The target is a bacterial PadR family transcriptional regulator.

Target sequence: MIRDFFLGFIRIHVLHHAAEHPVYGLSLIEELRRHGYALSPGTLYPILHGLAEAGYLRLEKRVVGGRVRKYYTSTARGRRALAAARTQITELVREVLGPPPQPSSPPLPSRPASRGVRGRRYRRGATRR

Starting minibinder sequence: GPEEEEETLYFFTSMLYLFVRLIAALLKEALEKGDEEAIEEYRRAFKQATNQYNYLAKRASSPENKSLLKVIKEELEEIEALLNQ

All structures and binding effects described here are model predictions, and none is an experimental finding.

Does the S14→E/E41→V/L68→F design weaken or strengthen the association of the binder with the target?

Prediction: Weakens it greatly. In the starting binder, S14 on helix 1 lies against target T90 and V93, E41 on helix 2 meets target I2, and L68 on helix 3 touches target V93 and L97. The new design cannot be placed reliably. Charge or extra bulk near the target's V93 may be unwelcome, but the replacements cannot be judged separately.

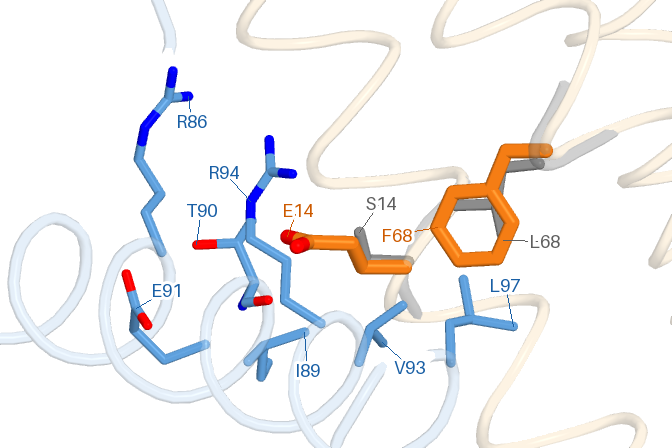
S14→E and L68→F near target T90, V93 and L97, laid onto the earlier pose, with old side chains gray, new ones orange and target residues blue. Each close-up shows one of several predicted models, with close polar atoms joined by dashes; some don't hold up in repeat predictions, and the text doesn't count them.

Will the target be bound less tightly after S14→A?

Prediction: No, about equally tightly. Alanine keeps the contact with target V93 and gives up T90, while binder L68 loses target L97. The serine hydroxyl appears dispensable. The starting design remains the parent sequence.

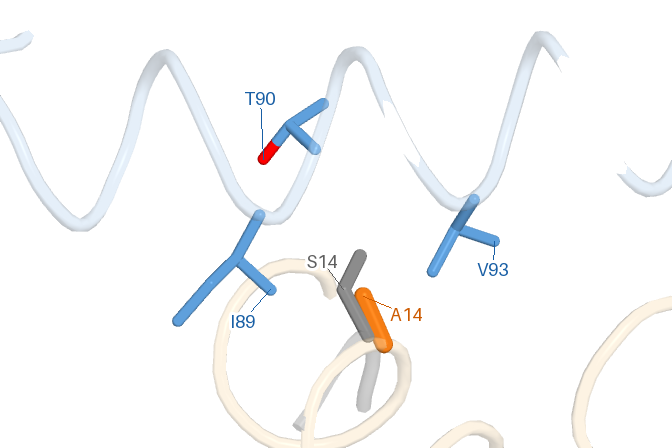
S14→A beside target I89, T90 and V93.

Evaluate T8→Q/Q48→F: better binder, worse binder, or equivalent?

Prediction: A much worse binder. On helix 1, T8 hydrogen-bonds to target R86, whereas glutamine rests against target H16 instead. On helix 2, Q48 touches target F6 and hydrogen-bonds to the backbone of target A38. Phenylalanine reaches F6 and Y37 but cannot form that bond. Losing these polar anchors plausibly outweighs the new packing.

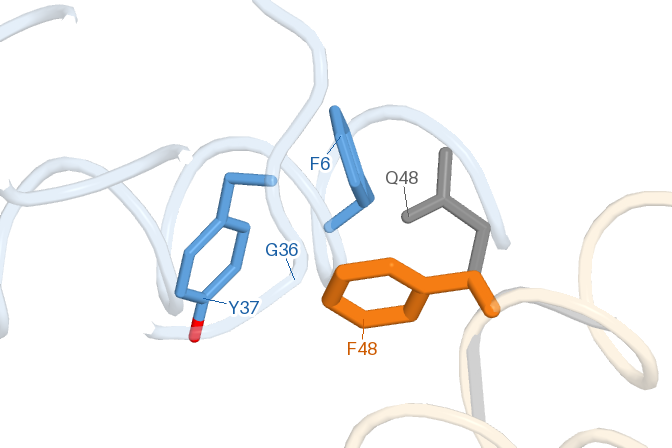
Q48→F near target F6, G36 and Y37, with the old binder laid onto the new pose.

In the computational model, does Y10→F/F12→E/Q52→L tighten or loosen the complex?

Prediction: It loosens the complex greatly, leaving no dependable pose. In the parent sequence, Y10 touches target T90, F12 sits among target H13, H16 and H35, and Q52 lies along the target's G36 and Y37, hydrogen-bonding to the latter. Removing both an aromatic ring from the histidine cluster and an amide from this loop may be too much.

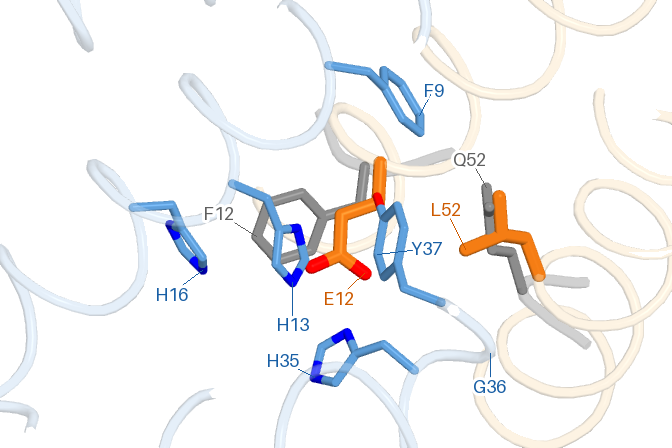
Q52→L and F12→E near target H13, H16, H35, G36 and Y37.

Does the L22→K design bind the target more tightly than the parent sequence does?

Prediction: Yes, more tightly. L22 on helix 1 covers target M1, I2 and F5. Lysine keeps I2 and F5, presumably using its hydrocarbon stem while its charge faces water. Elsewhere, binder Y10 and L68 lose packing and binder Y55 loses its hydrogen bond to target H35, so the contacts do not explain the gain. This design becomes the parent sequence.

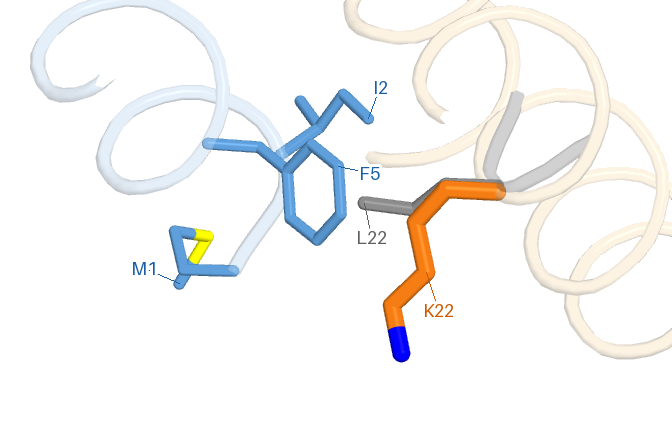
L22→K beside target M1, I2 and F5.

How is binding affected by Y10→F/V71→I?

Prediction: Positively. Y10 now only grazes target T90 and V93, whereas phenylalanine, lacking the hydroxyl, settles against T90 and R94. Binder E7 and E64 also gain salt bridges to that arginine. Position 71 on helix 3 just brushes target L97 with either side chain. The changes around R94 are a likely explanation, though neither replacement is tested alone. Both join the parent sequence.

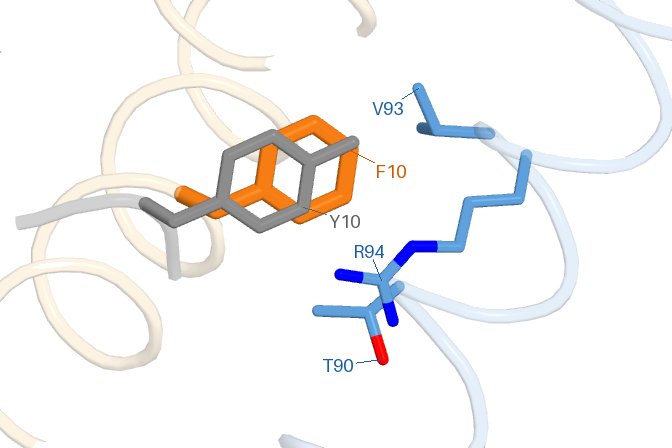
Y10→F beside target T90, V93 and R94.

Does Q52→L weaken or strengthen the association?

Prediction: Weakens it. Leucine on helix 2 still touches target G36 and Y37, but the hydrogen bond to Y37 is gone. With no other replacement involved, this suggests that the target loop suits a polar amide better than a purely hydrophobic side chain.

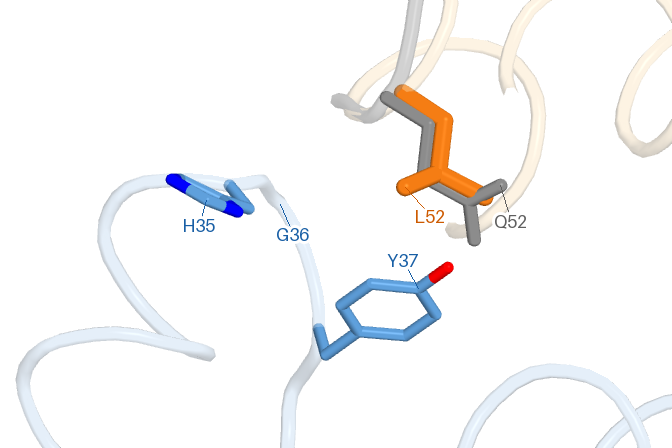
Q52→L beside target H35, G36 and Y37.

Will the target be bound less tightly after F12→L/L18→R?

Prediction: Yes, far less tightly. The smaller L12 hardly reaches target H13 and loses H16 and H35. L18, in helix 1, packs against target L92 and V93, while arginine only skims F5, F9, I89 and L92, a greasy patch poorly suited to a charge. Binder T8 also loses its bond to target R86. Either replacement could be responsible.

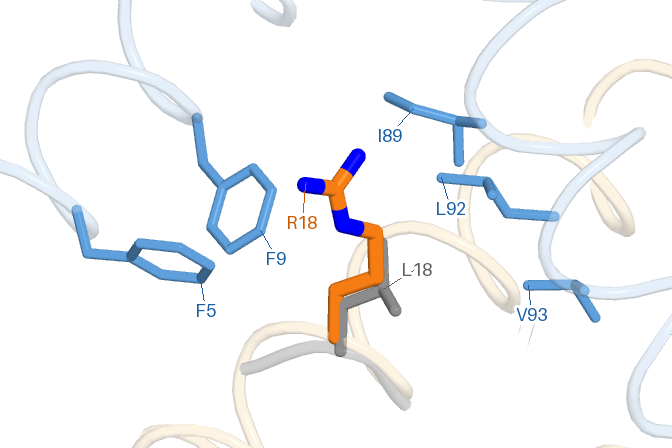
L18→R among target F5, F9, I89, L92 and V93.

Evaluate L9→I/Q52→L: better binder, worse binder, or equivalent?

Prediction: A worse binder. Binder position 9 makes no lasting target contact as either residue. L52 touches only target Y37, without the hydrogen bond, and binder F12 slips off target H35. The result resembles Q52→L alone, with no sign of rescue by isoleucine.

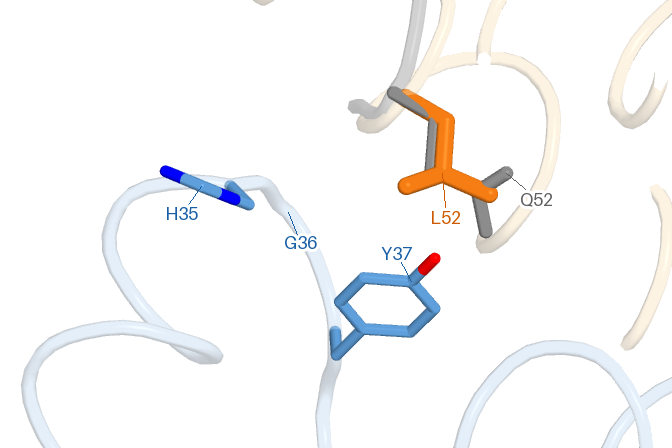
Q52→L near target H35, G36 and Y37.

In the model, does I23→V/E41→N/L68→Y tighten or loosen the complex?

Prediction: It loosens the complex considerably. V23 preserves the contact with target I2, but the shorter N41 no longer reaches it. Y68 keeps target V93 and L97, adds R94 and hydrogen-bonds to the backbone of G98, yet binder E7 loses its salt bridge to R94. The ring may disturb that pairing, or thinner coverage of the target's I2 may matter more.

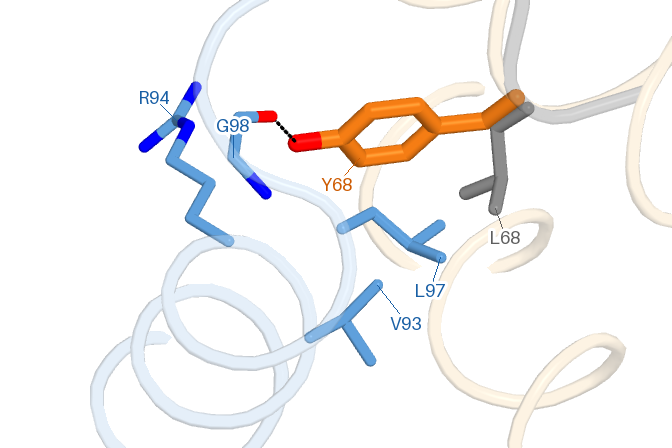
L68→Y beside target V93, R94, L97 and G98.

Does the Q52→L/K58→R design bind more tightly than the parent sequence does?

Prediction: No, much less tightly. L52 lies against target H35 and Y37, again without a hydrogen bond. Binder Q48 loses its bond to the target's A38 backbone, and binder F12 and K22 lose target H35 and F5, respectively. Position 58 on helix 2 has no stable target contact before or after, so why the drop exceeds that of Q52→L alone is uncertain.

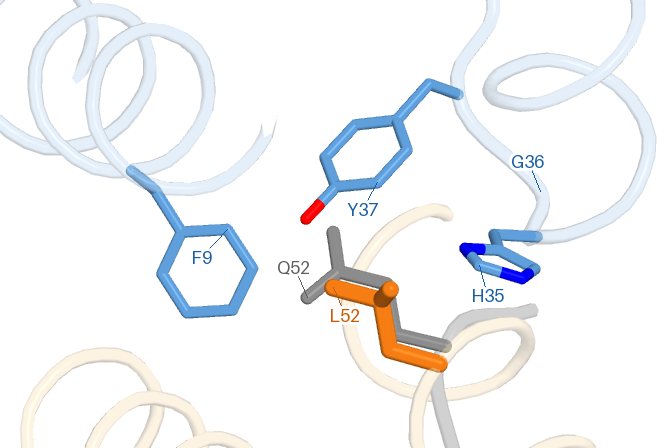
Q52→L with target F9, H35, G36 and Y37.

How is binding affected by E7→Y/K22→Y?

Prediction: Very negatively. Y7, early in helix 1, trades the salt bridge with target R94 for packing against R86. Y22 adds target M1 to I2 and F5, restoring the contacts that leucine made there. The lost charge pair is a plausible cause, although tyrosine may also suit position 22 less well than lysine.

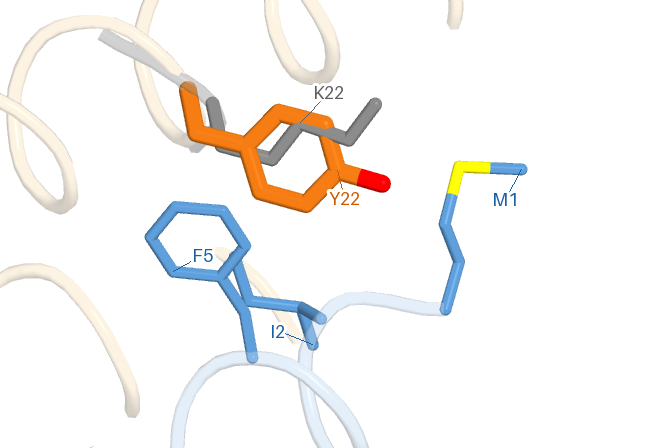
K22→Y beside target M1, I2 and F5.

Does S14→A/L16→A/S67→R weaken or strengthen the association?

Prediction: Strengthens it. Binder position 14 touches target V93 as before, and position 16 stays out of steady contact. On helix 3, S67 has no regular partner, but the long arginine hydrogen-bonds to the backbone of target L97 and G98 and rests against P101. This new hold may explain the gain, though it is not isolated. Binder Q52 loses its bond to target Y37, so that bond is apparently not essential. All three replacements enter the parent sequence.

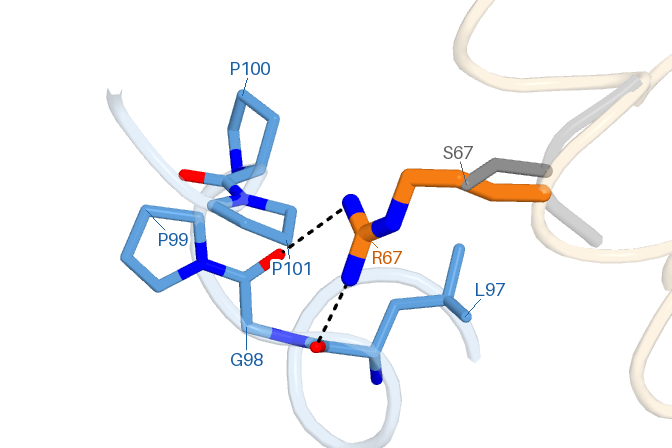
S67→R beside the target stretch from L97 to P101.

Will the target be bound less tightly after F12→E/I71→T?

Prediction: Yes, less tightly. Glutamate touches target H13 and hydrogen-bonds to H35, but leaves H16. T71, like isoleucine, only grazes target L97, and binder F10 loses its contact with that residue. A polar bond probably cannot replace the ring's broad coverage of the histidines, though threonine may share the cost.

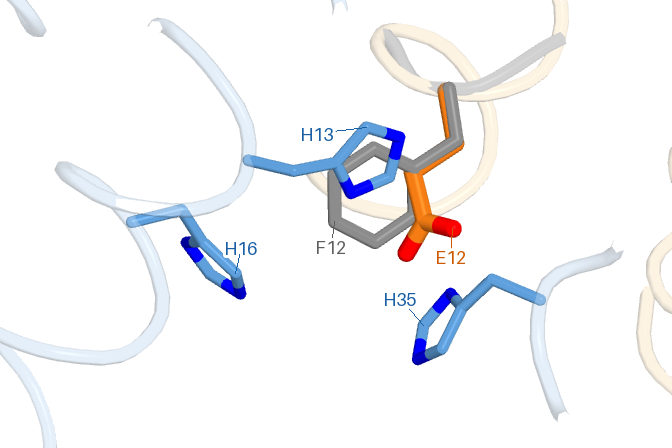
F12→E among target H13, H16 and H35.

Evaluate L18→V/R67→S: better binder, worse binder, or equivalent?

Prediction: A worse binder. In the parent sequence, L18 spans target F9, I89 and V93, while the shorter valine touches F5 and F9 instead. Serine at 67 surrenders the backbone bonds to target L97 and G98 and the contact with P101. Reach seems useful at both sites, but their contributions cannot be separated.

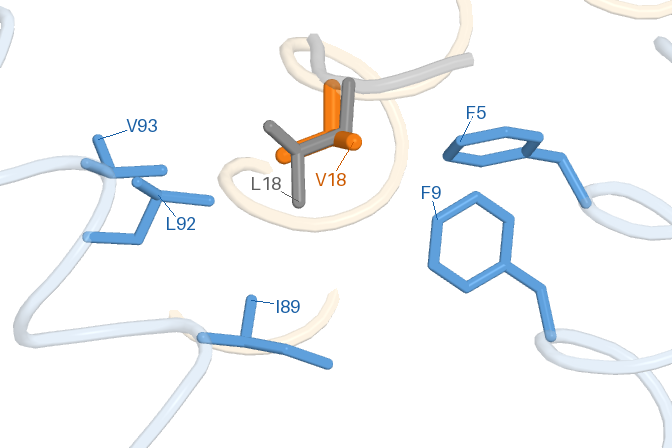
L18→V among target F5, F9, I89, L92 and V93.

In the model, does F19→I tighten or loosen the complex?

Prediction: Neither; the modelled binding is about the same. F19 on helix 1 meets target I2, F6 and F9. Isoleucine exchanges I2 for F5 and Y37, and binder Q52 gains a hydrogen bond to the target's G36 backbone. This hydrophobic site apparently does not require a ring. The parent sequence keeps F19.

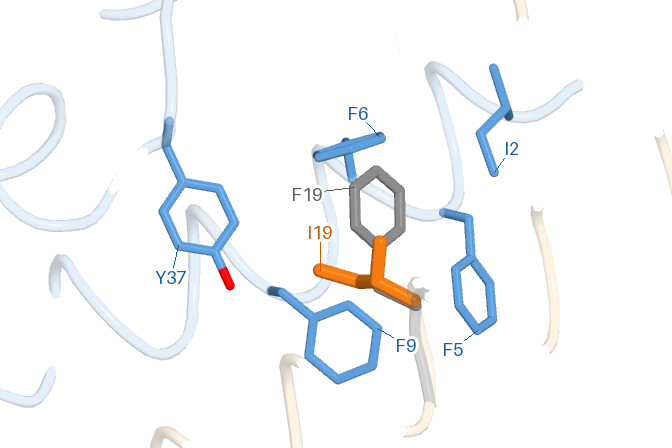
F19→I among target I2, F5, F6, F9 and Y37.

The best design carries Y10→F/S14→A/L16→A/L22→K/S67→R/V71→I. It has a confidently modelled interface and is predicted to bind far better than the starting design.

Final sequence: GPEEEEETLFFFTAMAYLFVRKIAALLKEALEKGDEEAIEEYRRAFKQATNQYNYLAKRASSPENKRLLKIIKEELEEIEALLNQ

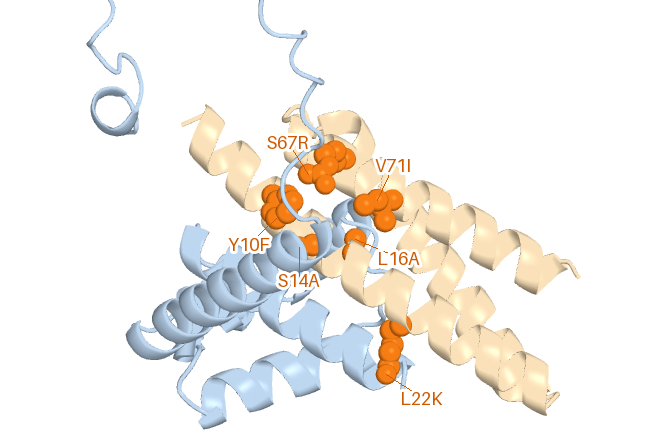
The final complex, with the target pale blue, the binder pale orange and side chains that differ from the start as orange spheres.

The predictions favor a binder whose first helix presents a hydrophobic face to the target. Binder F11, M15 and L18 cover the groove formed by target F9, I12, I89 and V93, and position 19 takes either phenylalanine or isoleucine against target F6 and F9. The favored designs have an aromatic ring at 12 for the target's histidines, phenylalanine at 10 beside target T90 and R94, a small residue at 14, and leucine at 68 against target V93 and L97.

Around this core, the predictions favor polar side chains with suitable partners: E7 and E64 for target R94, T8 for target R86, glutamines at 48 and 52 for the target's G36–A38 loop, and arginine at 67 for the backbone of target L97 and G98. Near target I2 and F5, lysine at 22 is preferred to leucine.

The clearest thing to avoid is leucine at 52, which is predicted to weaken binding even alone. Charged residues at 12, 14 or 18, smaller ones at 12 or 18, and aromatic rings at 7, 22, 48 or 68 are also disfavored, but that evidence comes only from combined replacements.